# Sequence changes in a nanobody designed against a CheW-like domain

The target was a CheW-like domain-containing protein from Nitrosococcus, possibly represented here by a single domain. Its binding site combined a short strand near the N terminus with a largely helical stretch near the C terminus.

Target sequence: MSPDSIAMTSLRRLIGYQVQHQGIPCQIVEVLEEGPVLVLQEIACNRVIQPDQFGKARRWVPQILEIRVRGSSGQLTPGFLDLGVVQFLLP

Starting nanobody (VHH, 118 residues): QVQLVESGGGLVQAGGSLRLSCAASGSLSDFLSVGWYRQAPGKERELVAAIIITDDTTYYADSVKGRFTISRDNAKNTVYLQMNSLKPEDTAVYYCAAIDKSYRRAYWGQGTQVTVSS

All structures and binding outcomes were computed rather than measured. Residues are numbered sequentially along each chain, not by an antibody scheme, and every change was made in the binder.

In the starting model, binder CDR3 residues R104 and A106 formed backbone-to-backbone hydrogen bonds with target Q18. Binder L32 and I99 lay against target Y17 and F88. From the framework, binder Y37 hydrogen-bonded to target Q87 and the backbone of V85 and V86, while binder W108 covered target D82, L83 and G84.

Mutant 1. Following L32->D/R105->I/A106->V, the nanobody was predicted to bind far more weakly than the starting design. CDR1 residue L32 had rested on target Y17 and F88, while binder R105 and A106 had engaged target Q18. No reliable complex was obtained. A carboxylate beside aromatic rings may have been costly to desolvate, but the three changes could not be separated.

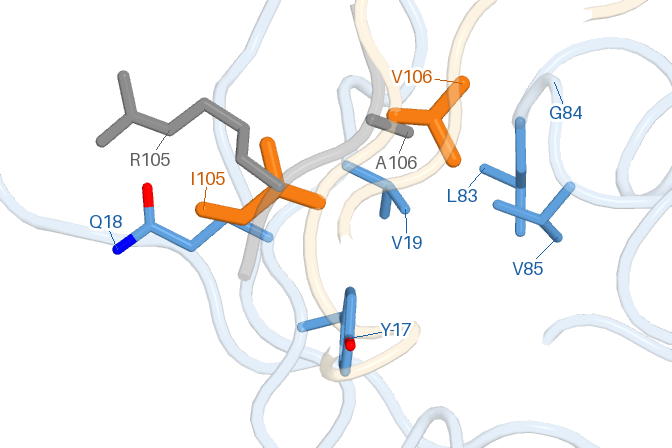
A106->V and R105->I laid onto the earlier pose, with old side chains in gray, new ones in orange and target residues, including Q18, V19 and G84, in blue. The close-ups each come from a single predicted structure, whose polar contacts are dashed; a bond that most other predictions lack is treated as absent in the text.

Mutant 2. Against the starting design, G35->H/A97->Y/K101->W/R104->S gave much weaker predicted binding. Binder R104 had lain along target Y17 and hydrogen-bonded to the I15 backbone, and the backbone of binder A97 had bonded to target Q87. The mutant could not be placed with confidence. Serine lacks arginine's reach, and the rings added at 35 and 97 may have crowded target Q87.

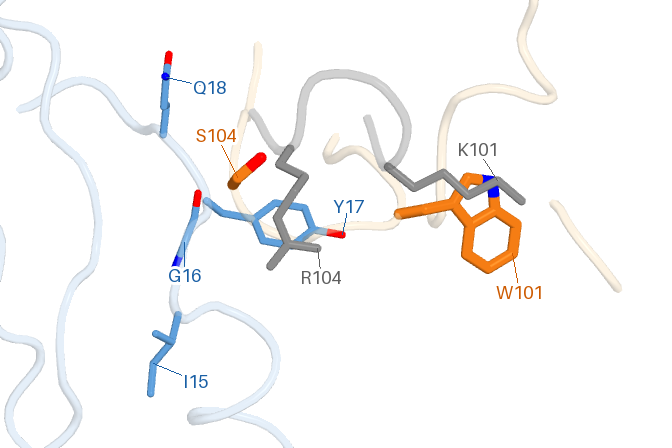
R104->S and K101->W on the earlier pose, beside target I15, G16, Y17 and Q18.

Mutant 3. When G35->S/R104->K/R105->G/A106->F was introduced, predicted binding declined sharply. Three consecutive CDR3 residues facing target Q18 were replaced, and the binding orientation became uncertain. Lysine keeps the charge of arginine without its flat guanidinium group, glycine loosens a backbone, and phenylalanine needs much more room than alanine. Any of these might have disturbed pairing with the target strand.

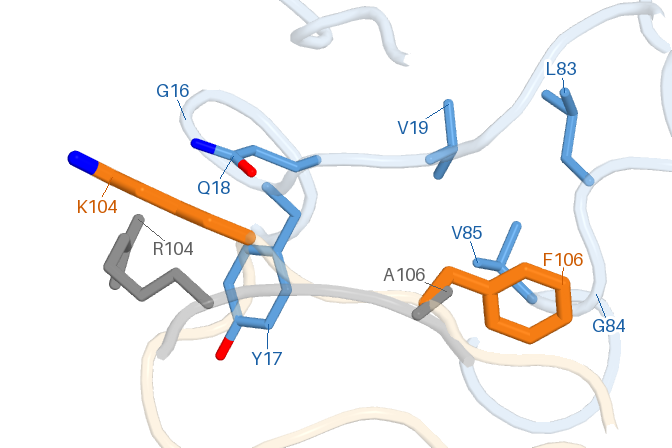
A106->F and R104->K on the earlier pose, near target Y17, Q18, V19 and G84.

Mutant 4. Y59->D/I99->G/R105->L/A106->E was computed to be strongly affinity-reducing. Binder Y59, in CDR2, had contacted target L90, and binder I99 had nestled among target Y17, V85, Q87 and F88. No dependable pose emerged. Removing nonpolar surface while adding two acidic groups plausibly suited this largely hydrophobic site poorly.

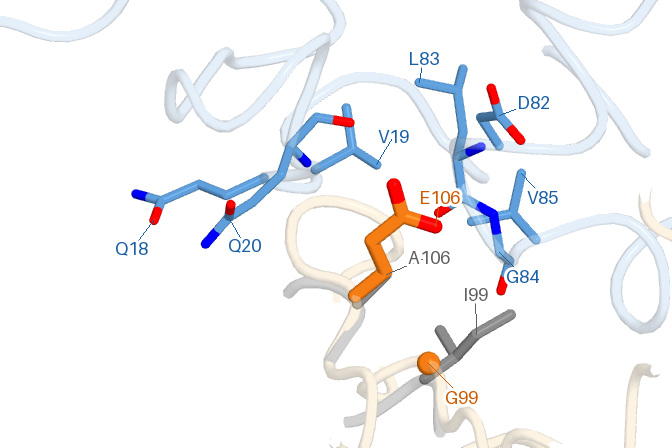
I99->G and A106->E on the earlier pose, near target Q18, V19, G84 and V85.

Mutant 5. With L28->I, the nanobody was predicted to bind the target more readily. This CDR1 position made no persistent target contact as either leucine or isoleucine, so the contacts did not explain the gain. An effect of the β-branched side chain on loop shape was possible. The mutant became the best design so far.

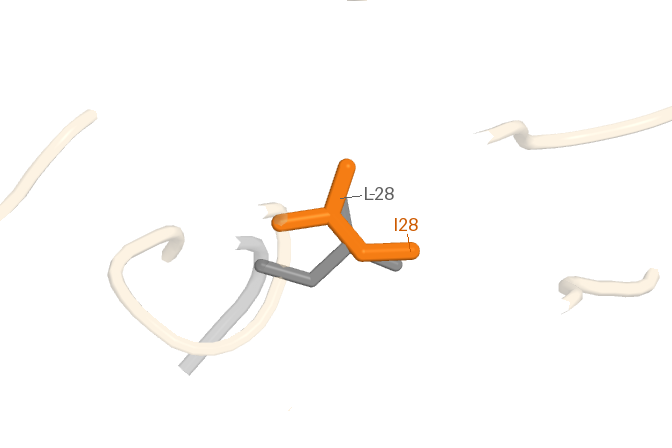
L28->I, with no target residue close enough to be drawn.

Mutant 6. The L32->W/G35->T/A50->Q/R104->L mutant showed greatly reduced predicted binding relative to the best design so far. Binder A50 had sat against target Q87, which binder G35 only grazed, and the mutant gave no trustworthy complex. Larger residues there and at 32 may have overfilled the interface. Leucine at 104 also offered no side-chain hydrogen-bond donor for the backbone of target I15.

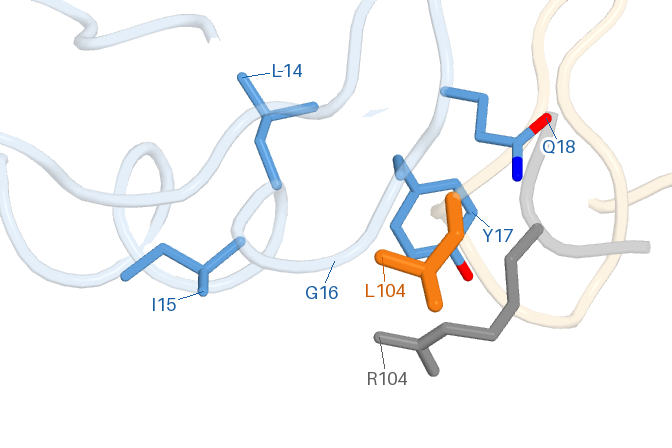
R104->L on the earlier pose, beside target I15, Y17 and Q18.

Mutant 7. Following I99->P alone, the nanobody was predicted to bind far more weakly. Proline at this CDR3 position still met target Y17 and F88 but gave up isoleucine's contacts with target V85 and Q87. In this sequence background, the smaller contact surface or the constrained backbone may have accounted for the loss.

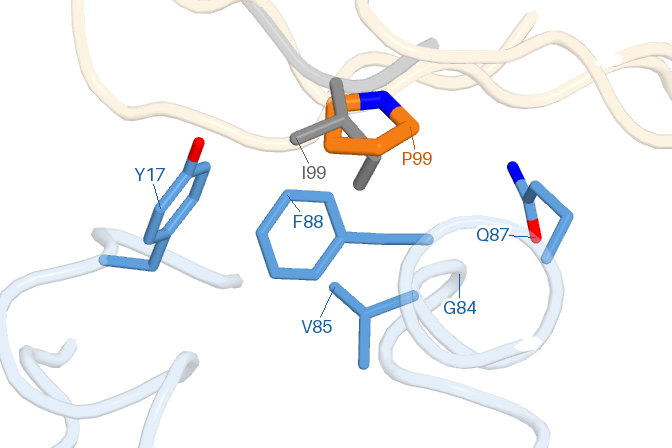
I99->P among target Y17, V85, Q87 and F88.

Mutant 8. Compared with the best design so far, A97->I/I99->E/R105->F was a much weaker binder in the model. Binder A97 had touched target G84 and bonded to Q87, and binder R105 had hydrogen-bonded to target Q18. The new contacts could not be established. Glutamate in the nonpolar surroundings of position 99 was a likely liability, although added bulk at 97 or 105 could also have contributed.

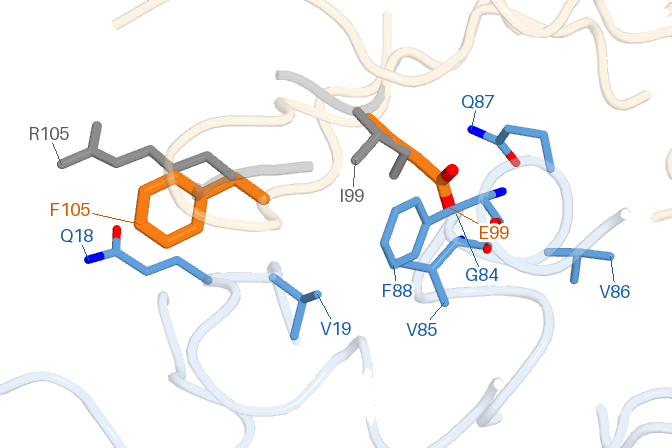
I99->E and R105->F on the earlier pose, near target Q18, V85, Q87 and F88.

Mutant 9. When I28->L/D55->I/D100->R was introduced, predicted binding fell steeply. Binder I28 and D55 had no lasting target contact, and binder D100 only brushed target Y17, so the contacts did not explain why no convincing pose was found. The mutant reversed the favorable change at 28, and replacing two aspartates may also have altered loop conformation or electrostatics.

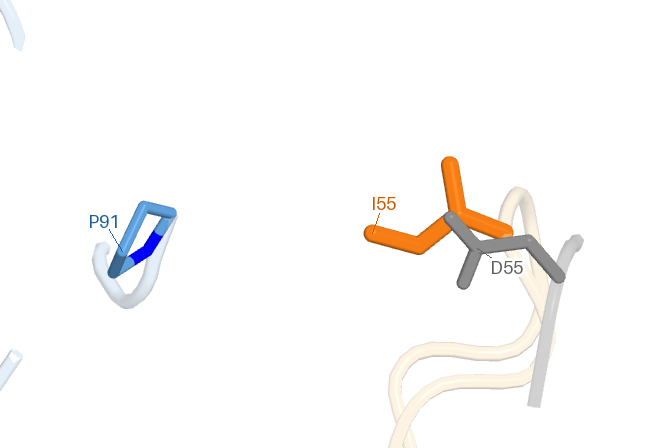
D55->I on the earlier pose, near target P91.

Mutant 10. T57->S/R105->T/A106->V was computed to be affinity-enhancing. Binder V106 kept the backbone bond to target Q18 and added contacts with V19 and G84, suggesting that valine filled nonpolar space that alanine had left open. Binder T105 still touched target Q18 without arginine's hydrogen bond, and S57 in CDR2 lost a marginal contact with target P91. Elsewhere, binder Y37 regained packing against target V86, and binder I99 lost contact with target V85. None of the changes was isolated, and all three were carried forward.

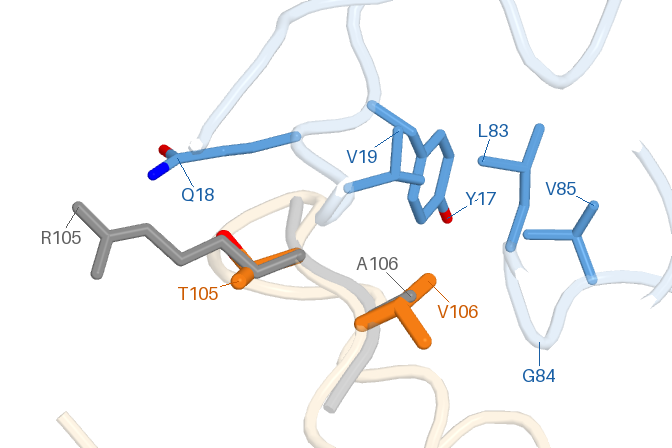
A106->V and R105->T beside target Q18, V19 and G84.

Mutant 11. With L32->N/T54->E/I99->P, the nanobody was predicted to bind much less readily. Binder L32 had pressed against target F88, whereas N32 only skimmed Y17 and F88. Binder P99 retained isoleucine's partners, target Y17, Q87 and F88, and CDR2 position 54 remained out of steady contact. Binder Y37 lost its bond to the target V85 backbone, binder R45 its salt bridge to target D82, and binder T105 its contact with target Q18. These scattered losses suggested a loosening of the whole interface.

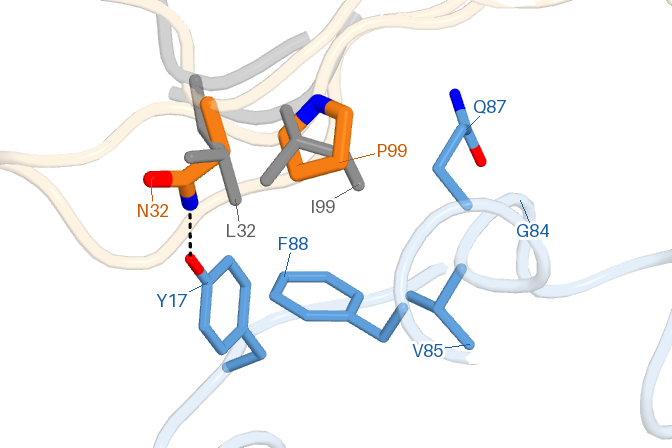
I99->P and L32->N near target Y17, Q87 and F88.

Mutant 12. The L32->N/T54->E/I99->P/Y103->R mutant showed improved predicted binding over mutant 10. Binder N32 kept leucine's contact with target F88, and binder P99 met target Y17 and F88 but not Q87, which gained a hydrogen bond from binder S33. Only Y103->R distinguished this sequence from mutant 11, so it accounted for the reversal in this background. Neither tyrosine nor arginine at this CDR3 position made steady target contact, which pointed to an indirect effect, perhaps on loop conformation or charge balance. All four changes were kept.

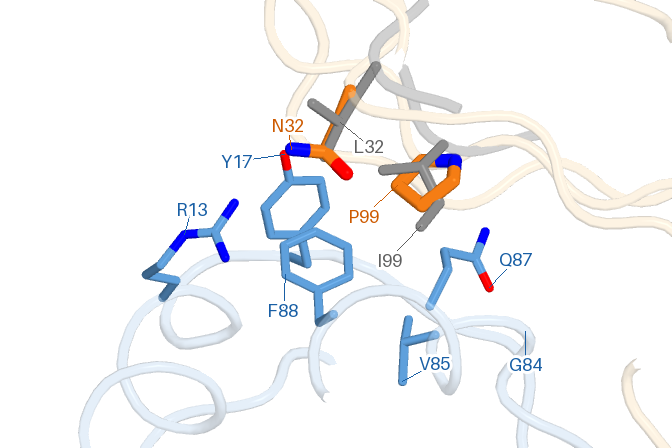
I99->P and L32->N near target R13, Y17, Q87 and F88.

Mutant 13. Following P99->F/D100->N/K101->L/R104->I, the nanobody was predicted to bind far more weakly than mutant 12. Binder D100 and K101 had been peripheral to target Y17, whereas binder P99 and R104 had packed directly against it. The mutant had no well-defined pose. Isoleucine probably could not reproduce arginine's bond to the target I15 backbone, and phenylalanine may have been too large at 99.

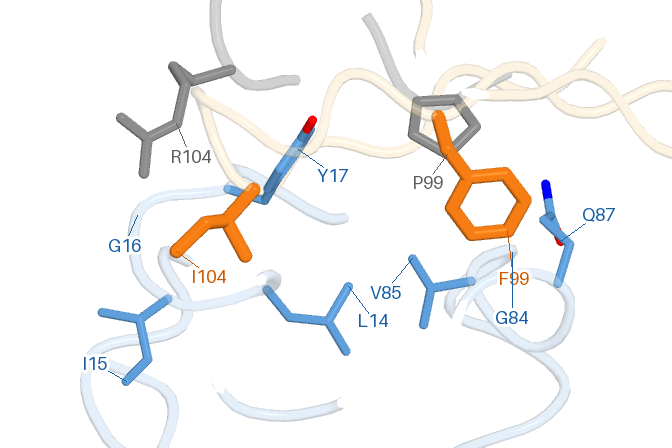
R104->I and P99->F on the earlier pose, near target I15, Y17, V85 and Q87.

Mutant 14. Relative to the best design so far, V106->R alone gave far weaker predicted binding. Valine had fitted against target V19 and G84 while its backbone bonded to Q18, and with arginine no credible complex formed. A long, charged side chain probably could not fit this small nonpolar space without pushing the paired backbones apart.

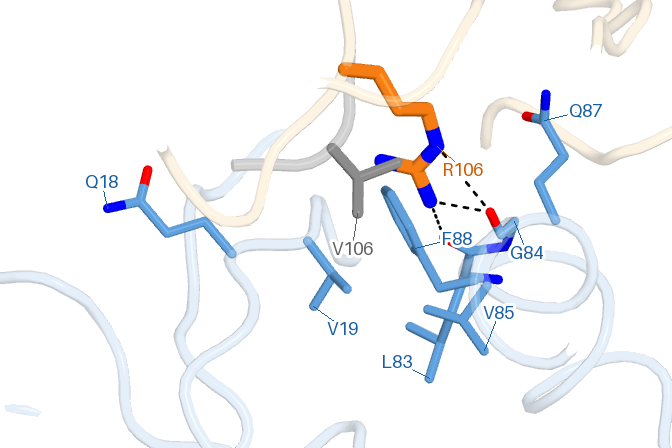
V106->R near target Q18, V19, L83 and G84.

Mutant 15. When V34->M/K101->N/V106->P was introduced, predicted binding declined severely. Binder V34 and K101 had made only glancing contacts, with target Q87 and Y17 respectively, and the mutant's placement was unreliable. Proline has no amide hydrogen and fits poorly in paired strands, so disruption of the bond between binder position 106 and target Q18 was a plausible cause, though not an isolated one.

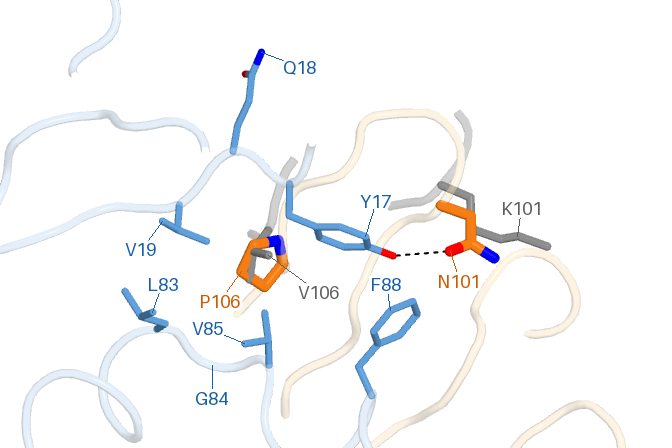
V106->P and K101->N near target Y17, Q18, V19 and G84.

Mutant 16. I52->L/D100->T/T105->D/V106->P was computed to reduce affinity greatly. Binder I52 and D100 had lain at the margin of the interface, while T105 and V106 had both engaged target Q18. Again the complex could not be modelled with confidence. The result was consistent with proline interrupting the backbone pairing, although the new charge at 105 or the other changes may have shared responsibility.

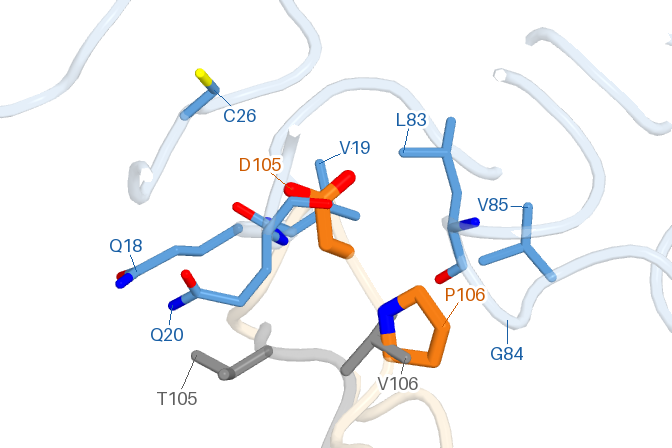
V106->P and T105->D on the earlier pose, near target Q18, V19, Q20 and G84.

Mutant 12 was the best design overall, with a confidently modelled interface and far better predicted binding than the starting nanobody. It carried L28->I/L32->N/T54->E/T57->S/I99->P/Y103->R/R105->T/A106->V.

Final sequence: QVQLVESGGGLVQAGGSLRLSCAASGSISDFNSVGWYRQAPGKERELVAAIIIEDDSTYYADSVKGRFTISRDNAKNTVYLQMNSLKPEDTAVYYCAAPDKSRRTVYWGQGTQVTVSS

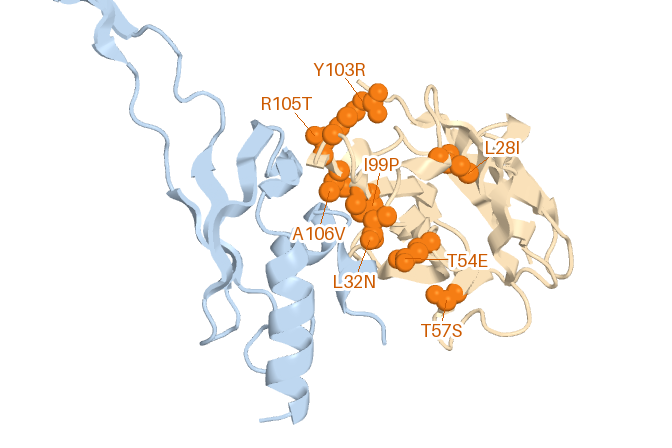
The final complex, with the target in pale blue, the binder in pale orange and side chains that differ from the start as orange spheres.

The predictions favored a binder that pairs its CDR3 backbone with target Q18 through positions 104 and 106. A compact nonpolar residue suited 106, where valine reached target V19 and G84, and threonine sufficed at 105. Arginine appeared to suit 104, spanning target Y17 and the I15 backbone. Every mutant that replaced it fared badly, even with lysine, although each also carried other changes.

On the helical side, the favored models used binder Y37 to hydrogen-bond to target V85, V86 and Q87, W108 to cover target D82 to G84, and R45 to pair with target D82. Binder L47 and E44 contacted target V86 and P78, respectively, and binder S33 bonded to target Q87. None of these was varied, so their roles rested on contacts alone. Binder Y59 supplied an aromatic contact with target L90. Against target Y17 and F88, the predictions favored uncharged residues of modest size at binder positions 32 and 99: either leucine and isoleucine, or asparagine and proline when accompanied by E54 and R103. Binder I28 and, in that combination, R103 helped without steady target contact.

The predictions argued against arginine at 106 and against proline at 99 without supporting changes. Less directly, because the evidence came from combined changes, they disfavored proline, glutamate or phenylalanine at 106, acidic residues at 32 or 99, and larger side chains at binder positions 35, 50 and 97 around target Q87.